# Side-chain choices in a minibinder against a hydroxylase

How should a binder cover a surface where hydrophobic side chains lie among charges of both signs? This site on 1-deoxypentalenic acid 11-beta-hydroxylase, from the PVC group, poses that problem. Burying nonpolar surface is generally favorable, but any polar group stripped of water needs a new partner.

The target sequence, possibly a single domain: MPAVDETTLTQYKNDGYVVVNEVLSAAELQKLRDRMTEISAGQVPSFPKDNIEYEPGSSVARKINQCAQHDEVFMAHATNPQILDVVESLIGPDIKLFGSQCFMKPPGGVEKPYHQDSAYFTIEPREIVTCWTALDNATIDNGCLWVIPGSHNGELLDHDQPWQVGDRVDMQVRAEQIDLAREVPNELAAGSCSFHHSMLLHRSGPNQTDQPRRGLAVHYMSSRSRWTAPSAEKPHYALLRGQEYEGCV

The starting minibinder, 91 residues long: LSPRQKRRFFKKLFLRFLALRDAGAEGRLEEMVRELVSQSDEESDEPFPYSDVVSADEAIEILRRLGGMSPMELFNELMLIANDGEFYFPI

Folding the sequences together gives this model.
């Protein structure tokens, strides 16, 4: 059976995202949660310590970078056949892993302003798809994603406004370029996945609850994609399906 | 030094460069860089001198080569340099 039906593919094309519910079994979900806990607690010696970001003055992890690249439990998630079937229907059969992150928005965790992921990705064409998996229910109260449907059809906006909270430094889009009347929340039940286009405008709200909101993002690209950064050599990217192409990623 | 420590330096370099550019003071680039590189990161769990990341001359050359980029492009390039070419999603 195809991973998504024609209506769902049309939604992705029109809106820039699609939700697939109940992708993970309870066992798969718990295994990912347990692995996040183990890594955050420093109980996986093979996992690079520098890839774990903590809240200031805390042992509470807020982010684990390149988790699938450095851990077999997260790589098994990144290669989940049901997820890859969806990715294949969206970007084609030749799939490489561009990146991955655990986002553990702890209690009191702050919002992330509107952005387009392609502003950060050194990859052309700007068609990376992100599978964002909810490991906890993601709700408005605990910091779910918000999206502006259809915004992936627009241009890459200037991310030229510095954003700083504590020692976090990043760039954001100018507020006047965001039509807040069009935003919608992307609430997800635990074990569901949202697939979003790298040009889609999205943000996350603050976590106003006393429980963490754990998410797992995996970024997929076509093997036909090109590396565009002049200041660094292309890293090795794992082939997940299909074939590689000379002169590409 | 770890990529995390290098990112802390390059984030400061980035913010100071943007401030110079916004003030129209690019003529003071070398002064700014030499002052910054002479300092140490005292706010992390493992303090380190910024000169361990990169020499002042190297940092000046990086900014001369890349400083014409948009703020977002410059930020991405500096994070790639800090992270040995691996993608880093800063948020």
């Amino acid at each position: 059976m195809p991973a998504v039906d024609e209506t769902t593919l049309t939604q992705y094309k029109n809106d820039g995202y699609v939700v697939v519910n109940e992708v993970l079994s309870a066992a798969e979900l718990q295994k990912l949660r347990d692995r996040m806990t183990e890594i955050s607690a420093g109980q996986v010696p093979s996992f690079p310590k520098d890839n774990i970001e903590y809240e200031p003055g805390s042992s509470v992890a807020r982010k684990i970078n390149q988790c699938a690249q450095h851990d077999e439990v997260f790589m098994a998630h990144a290669t989940n056949p049901q997820i890859l079937d969806v990715v294949e229907s969206l970007i084609g059969p030749d799939i490489k892993l561009f990146g991955s992150q655990c986002f553990m928005k702890p209690p009191g965790g702050v919002e992330k302003p509107y952005h387009q992921d392609s502003a950060y990705f050194t990859i052309e064409p700007r068609e990376i798809v992100t599978c964002w998996t909810a490991l906890d229910n993601a709700t408005i109260d605990n910091g779910c994603l918000w999206v502006i449907p259809g915004s992936h059809n627009g241009e890459l906006l200037d991310h030229d406004q510095p954003w700083q909270v504590g020692d976090r430094v990043d760039m954001q889009v100018r507020a006047e370029q965001i039509d807040l009347a069009r935003e919608v929340p992307n609430e997800l039940a635990a074990g569901s996945c949202s697939f979003h286009h790298s040009m889609l405008l999205h943000r996350s709200g603050p976590n106003q609850t006393d429980q963490p909101r754990r998410g797992l993002a995996v970024h997929y690209m076509s093997s036909r994609s090109r590396w565009t950064a002049p200041s660094a050599e292309k890293p090795h990217y794992a082939l997940l399906r299909g074939q590689e192409y000379e002169g590409c990623v | 030094l770890s990529p995390r420590q290098k990112r802390r330096f390059f984030k400061k370099l980035f913010l100071r460069f943007l401030a110079l550019r916004d003030a129209g003071a690019e003529g003071r680039l070398e002064e700014m860089v030499r002052e910054l590189v002479s300092q140490s990161d005292e706010e992390s769990d493992e303090p380190f001198p910024y000169s361990d990341v990169v020499s002042a001359d190297e940092a000046i050359e990086i900014l001369r080569r890349l400083g014409g980029m948009s703020p977002m492009e410059l930020f991405n390039e500096l994070m790639l340099i800090a992270n040995d070419g691996e993608f880093y999603f800063p948020i």

All structures here are computed, and every binding outcome is inferred from them rather than measured.

The binder meets the target mainly through helix 1, helix 4 and its C-terminal loop. Each variant is made from, and compared with, the working design, meaning the best so far. Residues belong to the binder unless identified as the target's.

## 1. M72F

What happens when M72F puts an aromatic ring in helix 4?

Prediction: The substitution is predicted to impair binding. Both side chains lie against target A119, Y120, H159 and M171, but nearby N76 switches its backbone partner from target A119 to Y120, and L80 leaves target W227. The rigid ring probably disturbs neighbors that flexible methionine accommodates. M72 stays.

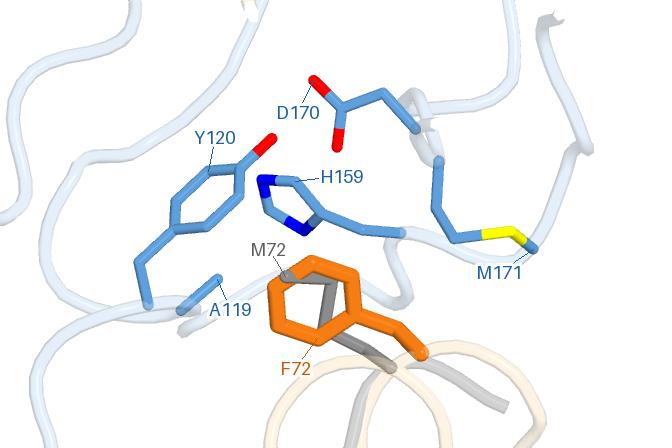
M72F, with the old side chain gray, the new one orange, and target A119, Y120, H159, D170 and M171 blue. The close-ups each come from a single predicted structure, whose polar contacts are dashed; the text goes by what most predictions agree on, which may be fewer bonds.

## 2. F14V

How does F14V, a smaller side chain in helix 1, fare?

Prediction: It is predicted to be neutral. Valine loses the ring's contact with target M171, but L18 now rests against that methionine and may compensate. The working design is unchanged.

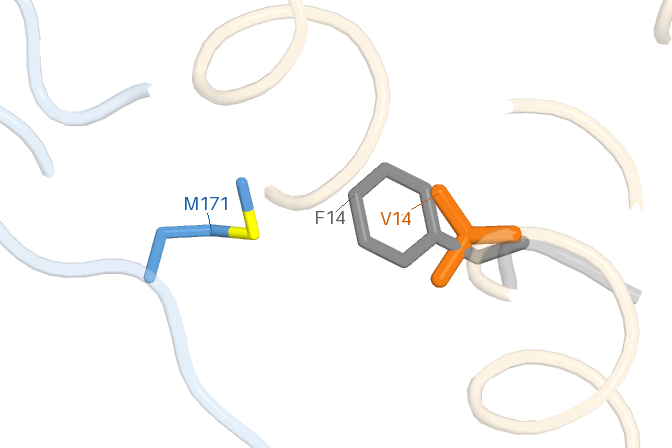
F14V beside target M171.

## 3. F75Y

What does the added hydroxyl of F75Y do in helix 4?

Prediction: Predicted binding stays about the same. Tyrosine keeps target V169 and M171, exchanges target D170 for Y120, and hydrogen-bonds to the target V169 backbone. That bond may only repay the cost of desolvating the hydroxyl. F75 remains.

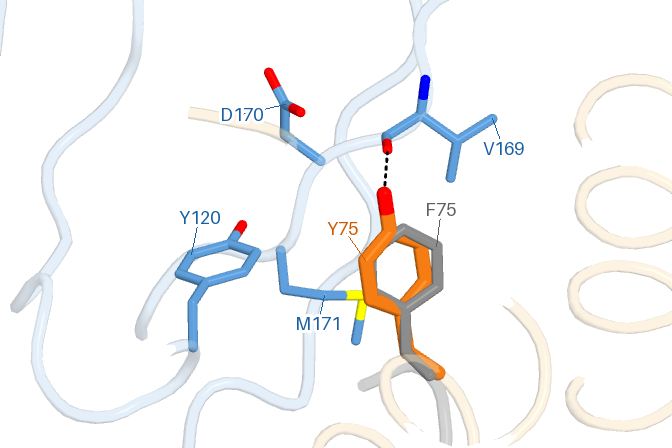
F75Y among target Y120, V169, D170 and M171.

## 4. F14I+F75V+I91K

What follows from F14I+F75V+I91K, which replaces two helical rings and the terminal residue?

Prediction: This variant is a poorer predicted binder. I14 loses target M171, while V75 keeps it but gives up target V169 and D170. K91 forms a salt bridge with target D117. Since shrinking F14 alone appears harmless, suspicion falls on positions 75 and 91, though neither is isolated. Nothing is kept.

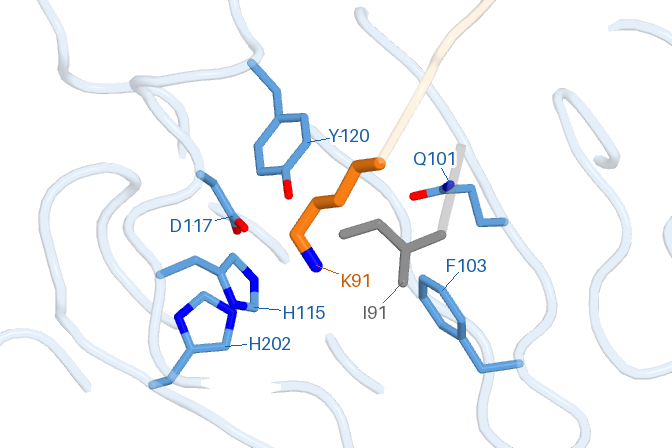
I91K near target H115, D117 and Y120, with the old binder laid onto the new pose.

## 5. P3I+I91Y

How does the design respond to P3I+I91Y, at opposite ends of the chain?

Prediction: The pair is predicted to be neutral. In helix 1, I3 has the backbone NH that proline lacks, and its backbone bonds to target D50. Y91 hydrogen-bonds to target H115 and D117 but loses target W163. The contacts do not explain why these new bonds bring no advantage, and neither substitution is adopted.

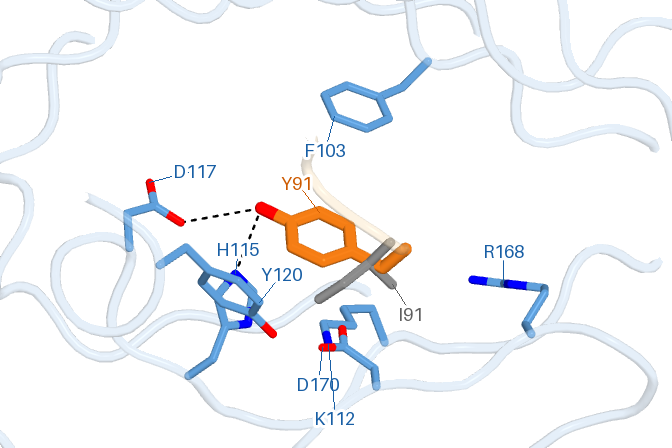
I91Y with target F103, K112, H115, D117 and Y120.

## 6. K11L+E77V+I91E

What is the effect of redistributing charge through K11L+E77V+I91E?

Prediction: There is no clear predicted gain or loss. In helix 1, L11 touches target V169 as lysine does. In helix 4, V77 forfeits the hydrogen bonds to target S231, while terminal E91 pairs with target R168. These changes may cancel, and the working design stands.

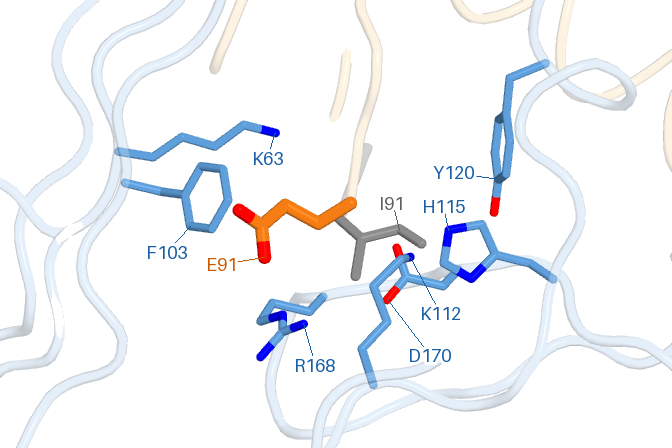
I91E near target K63, K112, R168 and D170.

## 7. R4K+F14V+E86D

Does R4K+F14V+E86D, three smaller side chains with unchanged charges, alter the outcome?

Prediction: Binding is predicted to be much the same. R4 in helix 1 and E86 in the terminal loop only graze the target, and their replacements form no firm contacts. V14 again loses target M171. All three positions seem peripheral, and the variant is set aside.

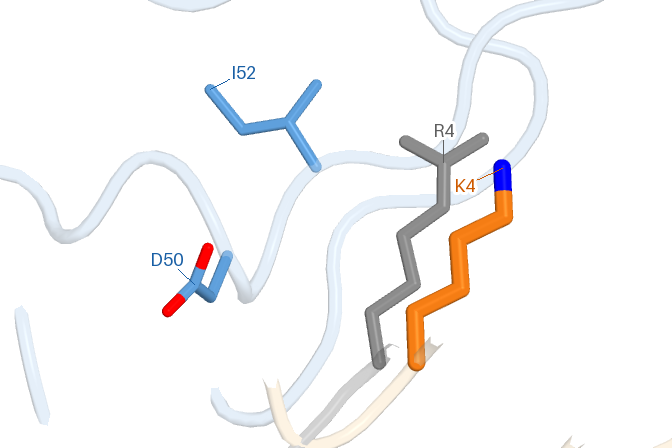
R4K beside target D50 and I52.

## 8. L18Y+L80F

What happens when L18Y+L80F makes two helical leucines aromatic?

Prediction: The pair is predicted to improve binding. Where L18 only brushes the target, Y18 lies against target P162 and bonds to the target D160 backbone. F80 trades target W227 for T122, A229 and A232. Either ring could help through its longer reach. This becomes the working design.

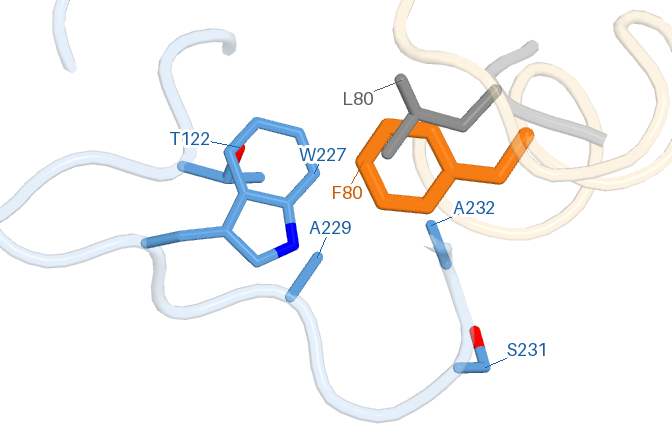
L80F among target T122, W227, A229 and A232.

## 9. R7Y+Y18N+G85I

How does R7Y+Y18N+G85I, spanning helix 1 and the terminal loop, compare?

Prediction: It brings a large predicted loss. Y7 finds no lasting partner, and the shorter N18 loses the bond to target D160. I85 touches target W227 but gives up glycine's backbone hydrogen bond with target E233. The binder also shifts on the target, so the damage may be collective. The variant is dropped.

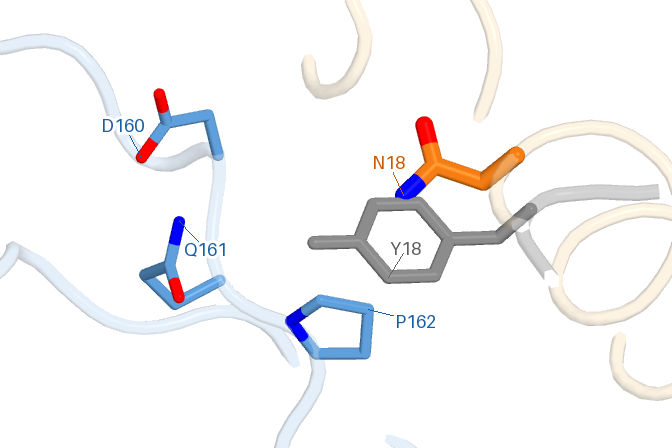
Y18N next to target D160, Q161 and P162.

## 10. L15E+F75K+F89T

What results when L15E+F75K+F89T makes three hydrophobic positions polar?

Prediction: The combination is predicted to be deleterious. E15 in helix 1 largely withdraws from target P162 and V169. K75 pairs with target D170 but abandons target Y120, V169 and M171. In the loop, T89 bonds to target K63 and Q101 while losing target F121 and H219. The binder moves, and its new polar contacts apparently cannot replace the lost packing. None is retained.

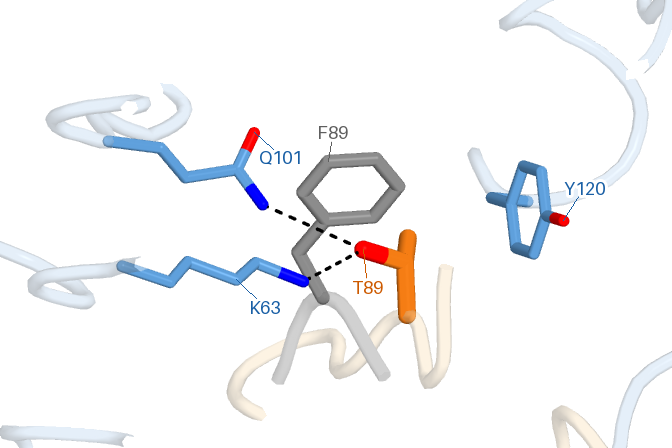
F89T near target K63, Q101 and Y120, with the old binder laid onto the new pose.

## 11. P71N+G85V+I91Y

Where does P71N+G85V+I91Y, in helix 4 and the following loop, rank?

Prediction: It is a comparable predicted binder. N71 gains a hydrogen bond to the target D160 backbone as Y18 loses its own. V85 loses the backbone bond with target E233, and Y91 bonds to target D117 instead of Q101. The exchanges seem to balance, and the working design stays.

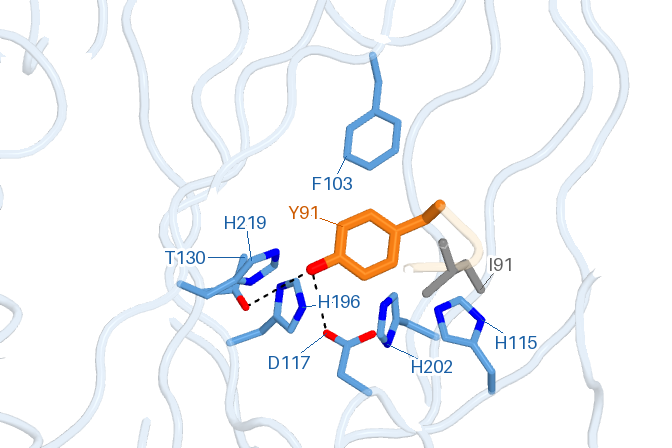
I91Y near target F103, H115 and D117, with the old binder laid onto the new pose.

## 12. L15K+F87Q+I91D

What results when L15K+F87Q+I91D puts polar groups in helix 1 and the terminal loop?

Prediction: The combination is predicted to be beneficial. K15 keeps contact with target V169 and hydrogen-bonds to target Q164. Q87 still lies against target F98 and F121, while adding bonds to target T122 and the target Y120 backbone. D91 forms salt bridges with target R62, K63 and R168, which may outweigh repulsion from nearby target E53 and D170.

Adding polar partners while preserving much of the packing plausibly explains the result, though no single substitution can be credited. All three enter the working design.

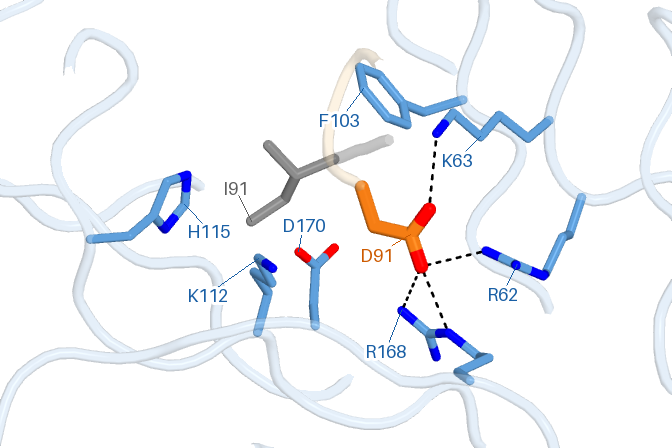
I91D among target R62, K63, K112, R168 and D170.

## 13. E43N+F75W

How does E43N+F75W, removing a loop charge and enlarging a helical ring, perform?

Prediction: Little changes in predicted binding. Position 43 only skims target D167 either way. W75 keeps the contacts of phenylalanine and adds target V169. Together with F75Y, this suggests that different aromatic rings serve similarly here. Neither substitution is kept.

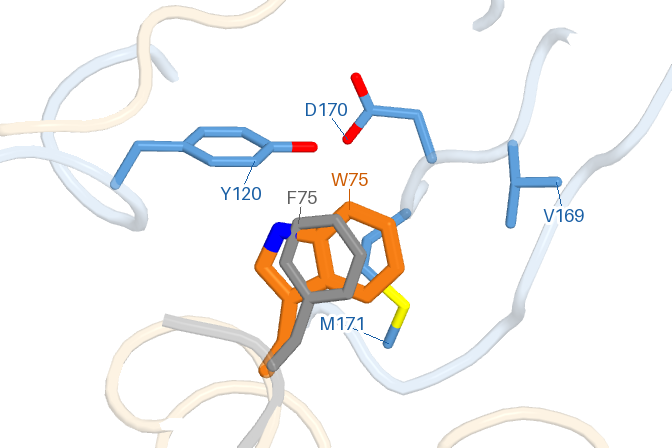
F75W against target Y120, V169, D170 and M171.

## 14. Y88R

What does a positive charge from Y88R do in the terminal loop?

Prediction: It is predicted to impair binding severely. Y88 rests against target Y120 and D170 and hydrogen-bonds to the latter. Arginine offers only a salt bridge to target D170, which probably cannot replace the ring's packing. Several helix 1 contacts also disappear. Y88 stays.

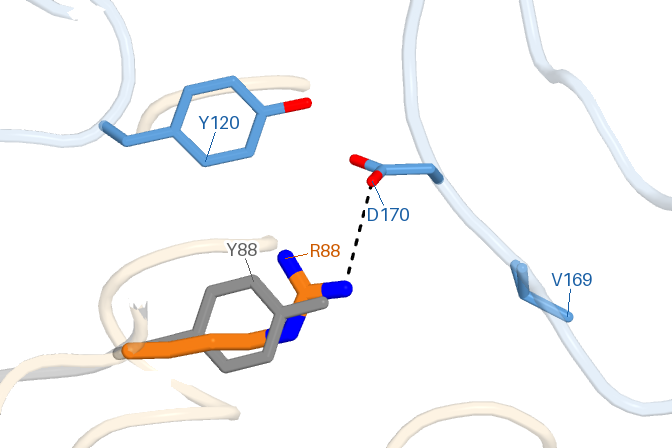
Y88R beside target Y120, V169 and D170.

## 15. N76D

What follows when N76D turns an amide into a carboxylate in helix 4?

Prediction: The variant is a far poorer predicted binder. The hydrogen bond to the target A119 backbone disappears. Asparagine probably donates to the carbonyl there, whereas aspartate cannot donate and would leave a charge without a partner. N76 remains.

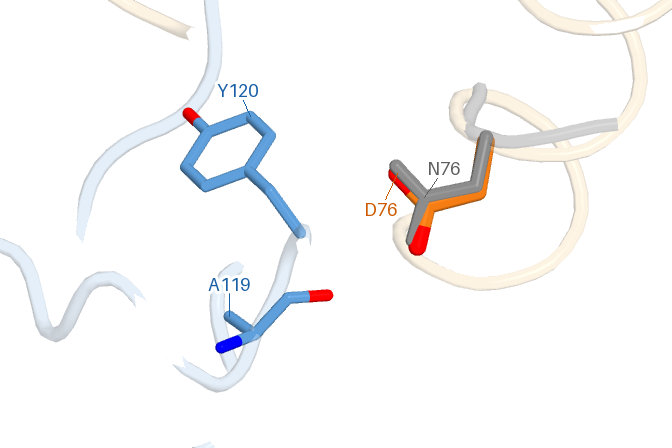
N76D next to target A119 and Y120.

## 16. Y18L

How does Y18L, restoring the starting residue in helix 1, fare?

Prediction: The result is a predicted gain. Leucine keeps target P162 but loses the bond to target D160. Elsewhere, F75 regains target V169, and the D91 backbone bonds to target D170. The local contacts do not explain the improvement, although the binder may settle better overall. This hints that L80F drives the gain in variant 8, albeit in a different background. L18 joins the working design.

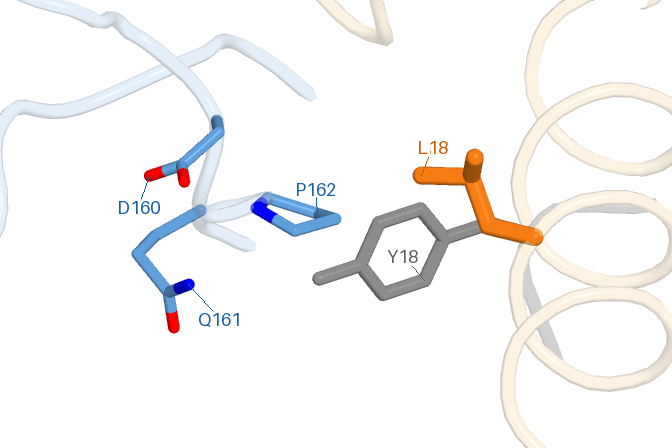
Y18L near target D160, Q161 and P162.

## 17. K11F+N76R

What is the effect of K11F+N76R, one substitution in each contacting helix?

Prediction: Together they are predicted to be neutral. F11 spreads across target P162, W163, Q164, V169 and D170, but loses lysine's bond to the target backbone, and K15 and L18 give up some contacts. The ring may simply displace its neighbors. R76 preserves the bond to target A119, consistent with a need for a donor. Neither is adopted.

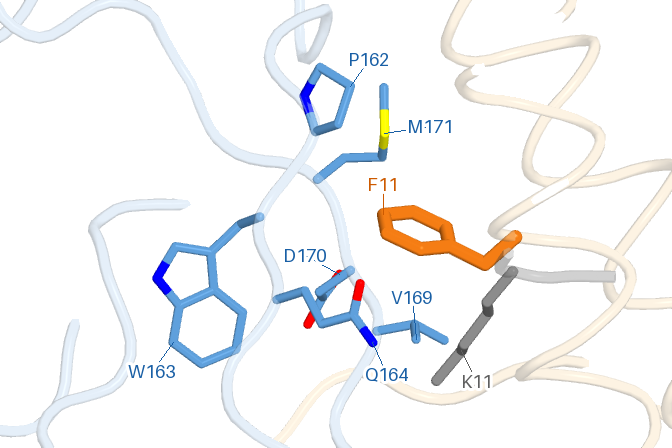
K11F among target P162, W163, Q164, V169 and D170.

## 18. K15Q

What happens when K15Q removes a charge from helix 1?

Prediction: Predicted binding is essentially unchanged. Glutamine still bonds to target Q164 and touches target V169, so reach and hydrogen bonding seem to matter more than positive charge. K15 stays.

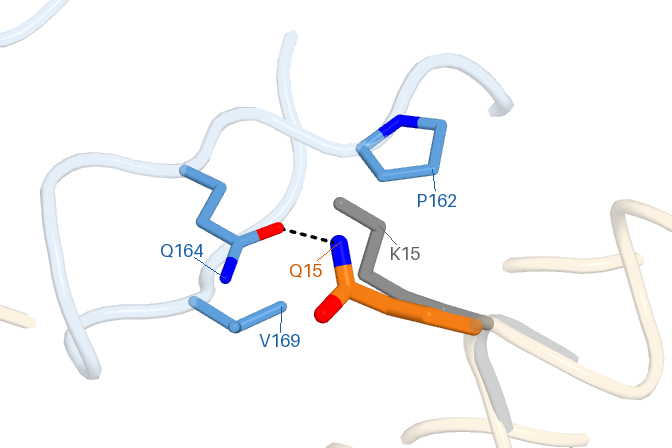
K15Q beside target P162, Q164 and V169.

## The final design

Variant 16 is the best overall and a far better predicted binder than the start, from which it differs by L15K+L80F+F87Q+I91D.

Its sequence: LSPRQKRRFFKKLFKRFLALRDAGAEGRLEEMVRELVSQSDEESDEPFPYSDVVSADEAIEILRRLGGMSPMELFNELMFIANDGEQYFPD

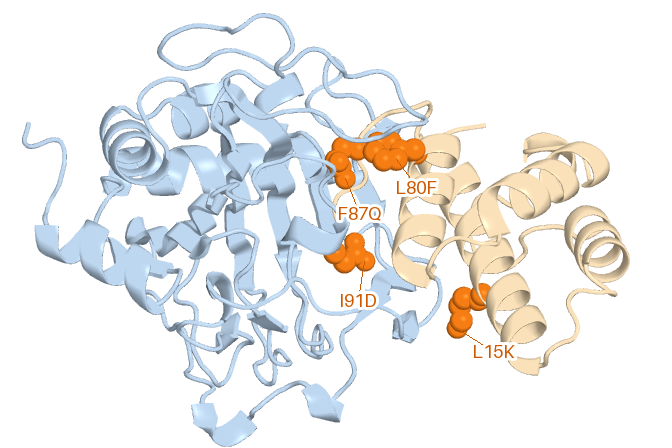
The final complex, with the target pale blue, the binder pale orange, and side chains that differ from the start as orange spheres.

## What this target wants

In helix 4, the predictions favor flexible methionine at 72, an aromatic ring at 75 against target Y120, V169 and M171, and a hydrogen-bond donor at 76 for the target A119 backbone. Phenylalanine at 80 probably helps near target T122 and A229.

In the terminal loop, they favor tyrosine at 88 against target Y120 and D170. Evidence from combined substitutions also supports glutamine at 87 for target T122, phenylalanine at 89, and aspartate at 91 facing target R62, K63 and R168.

In helix 1, they favor leucine over tyrosine at 18 and accept lysine or glutamine at 15 for target Q164, while position 14 tolerates a smaller side chain.

The predictions argue most clearly against aspartate at 76, arginine at 88 and phenylalanine at 72. More broadly, they favor polar contacts that preserve packing, and disfavor giving up a well-seated ring for a salt bridge.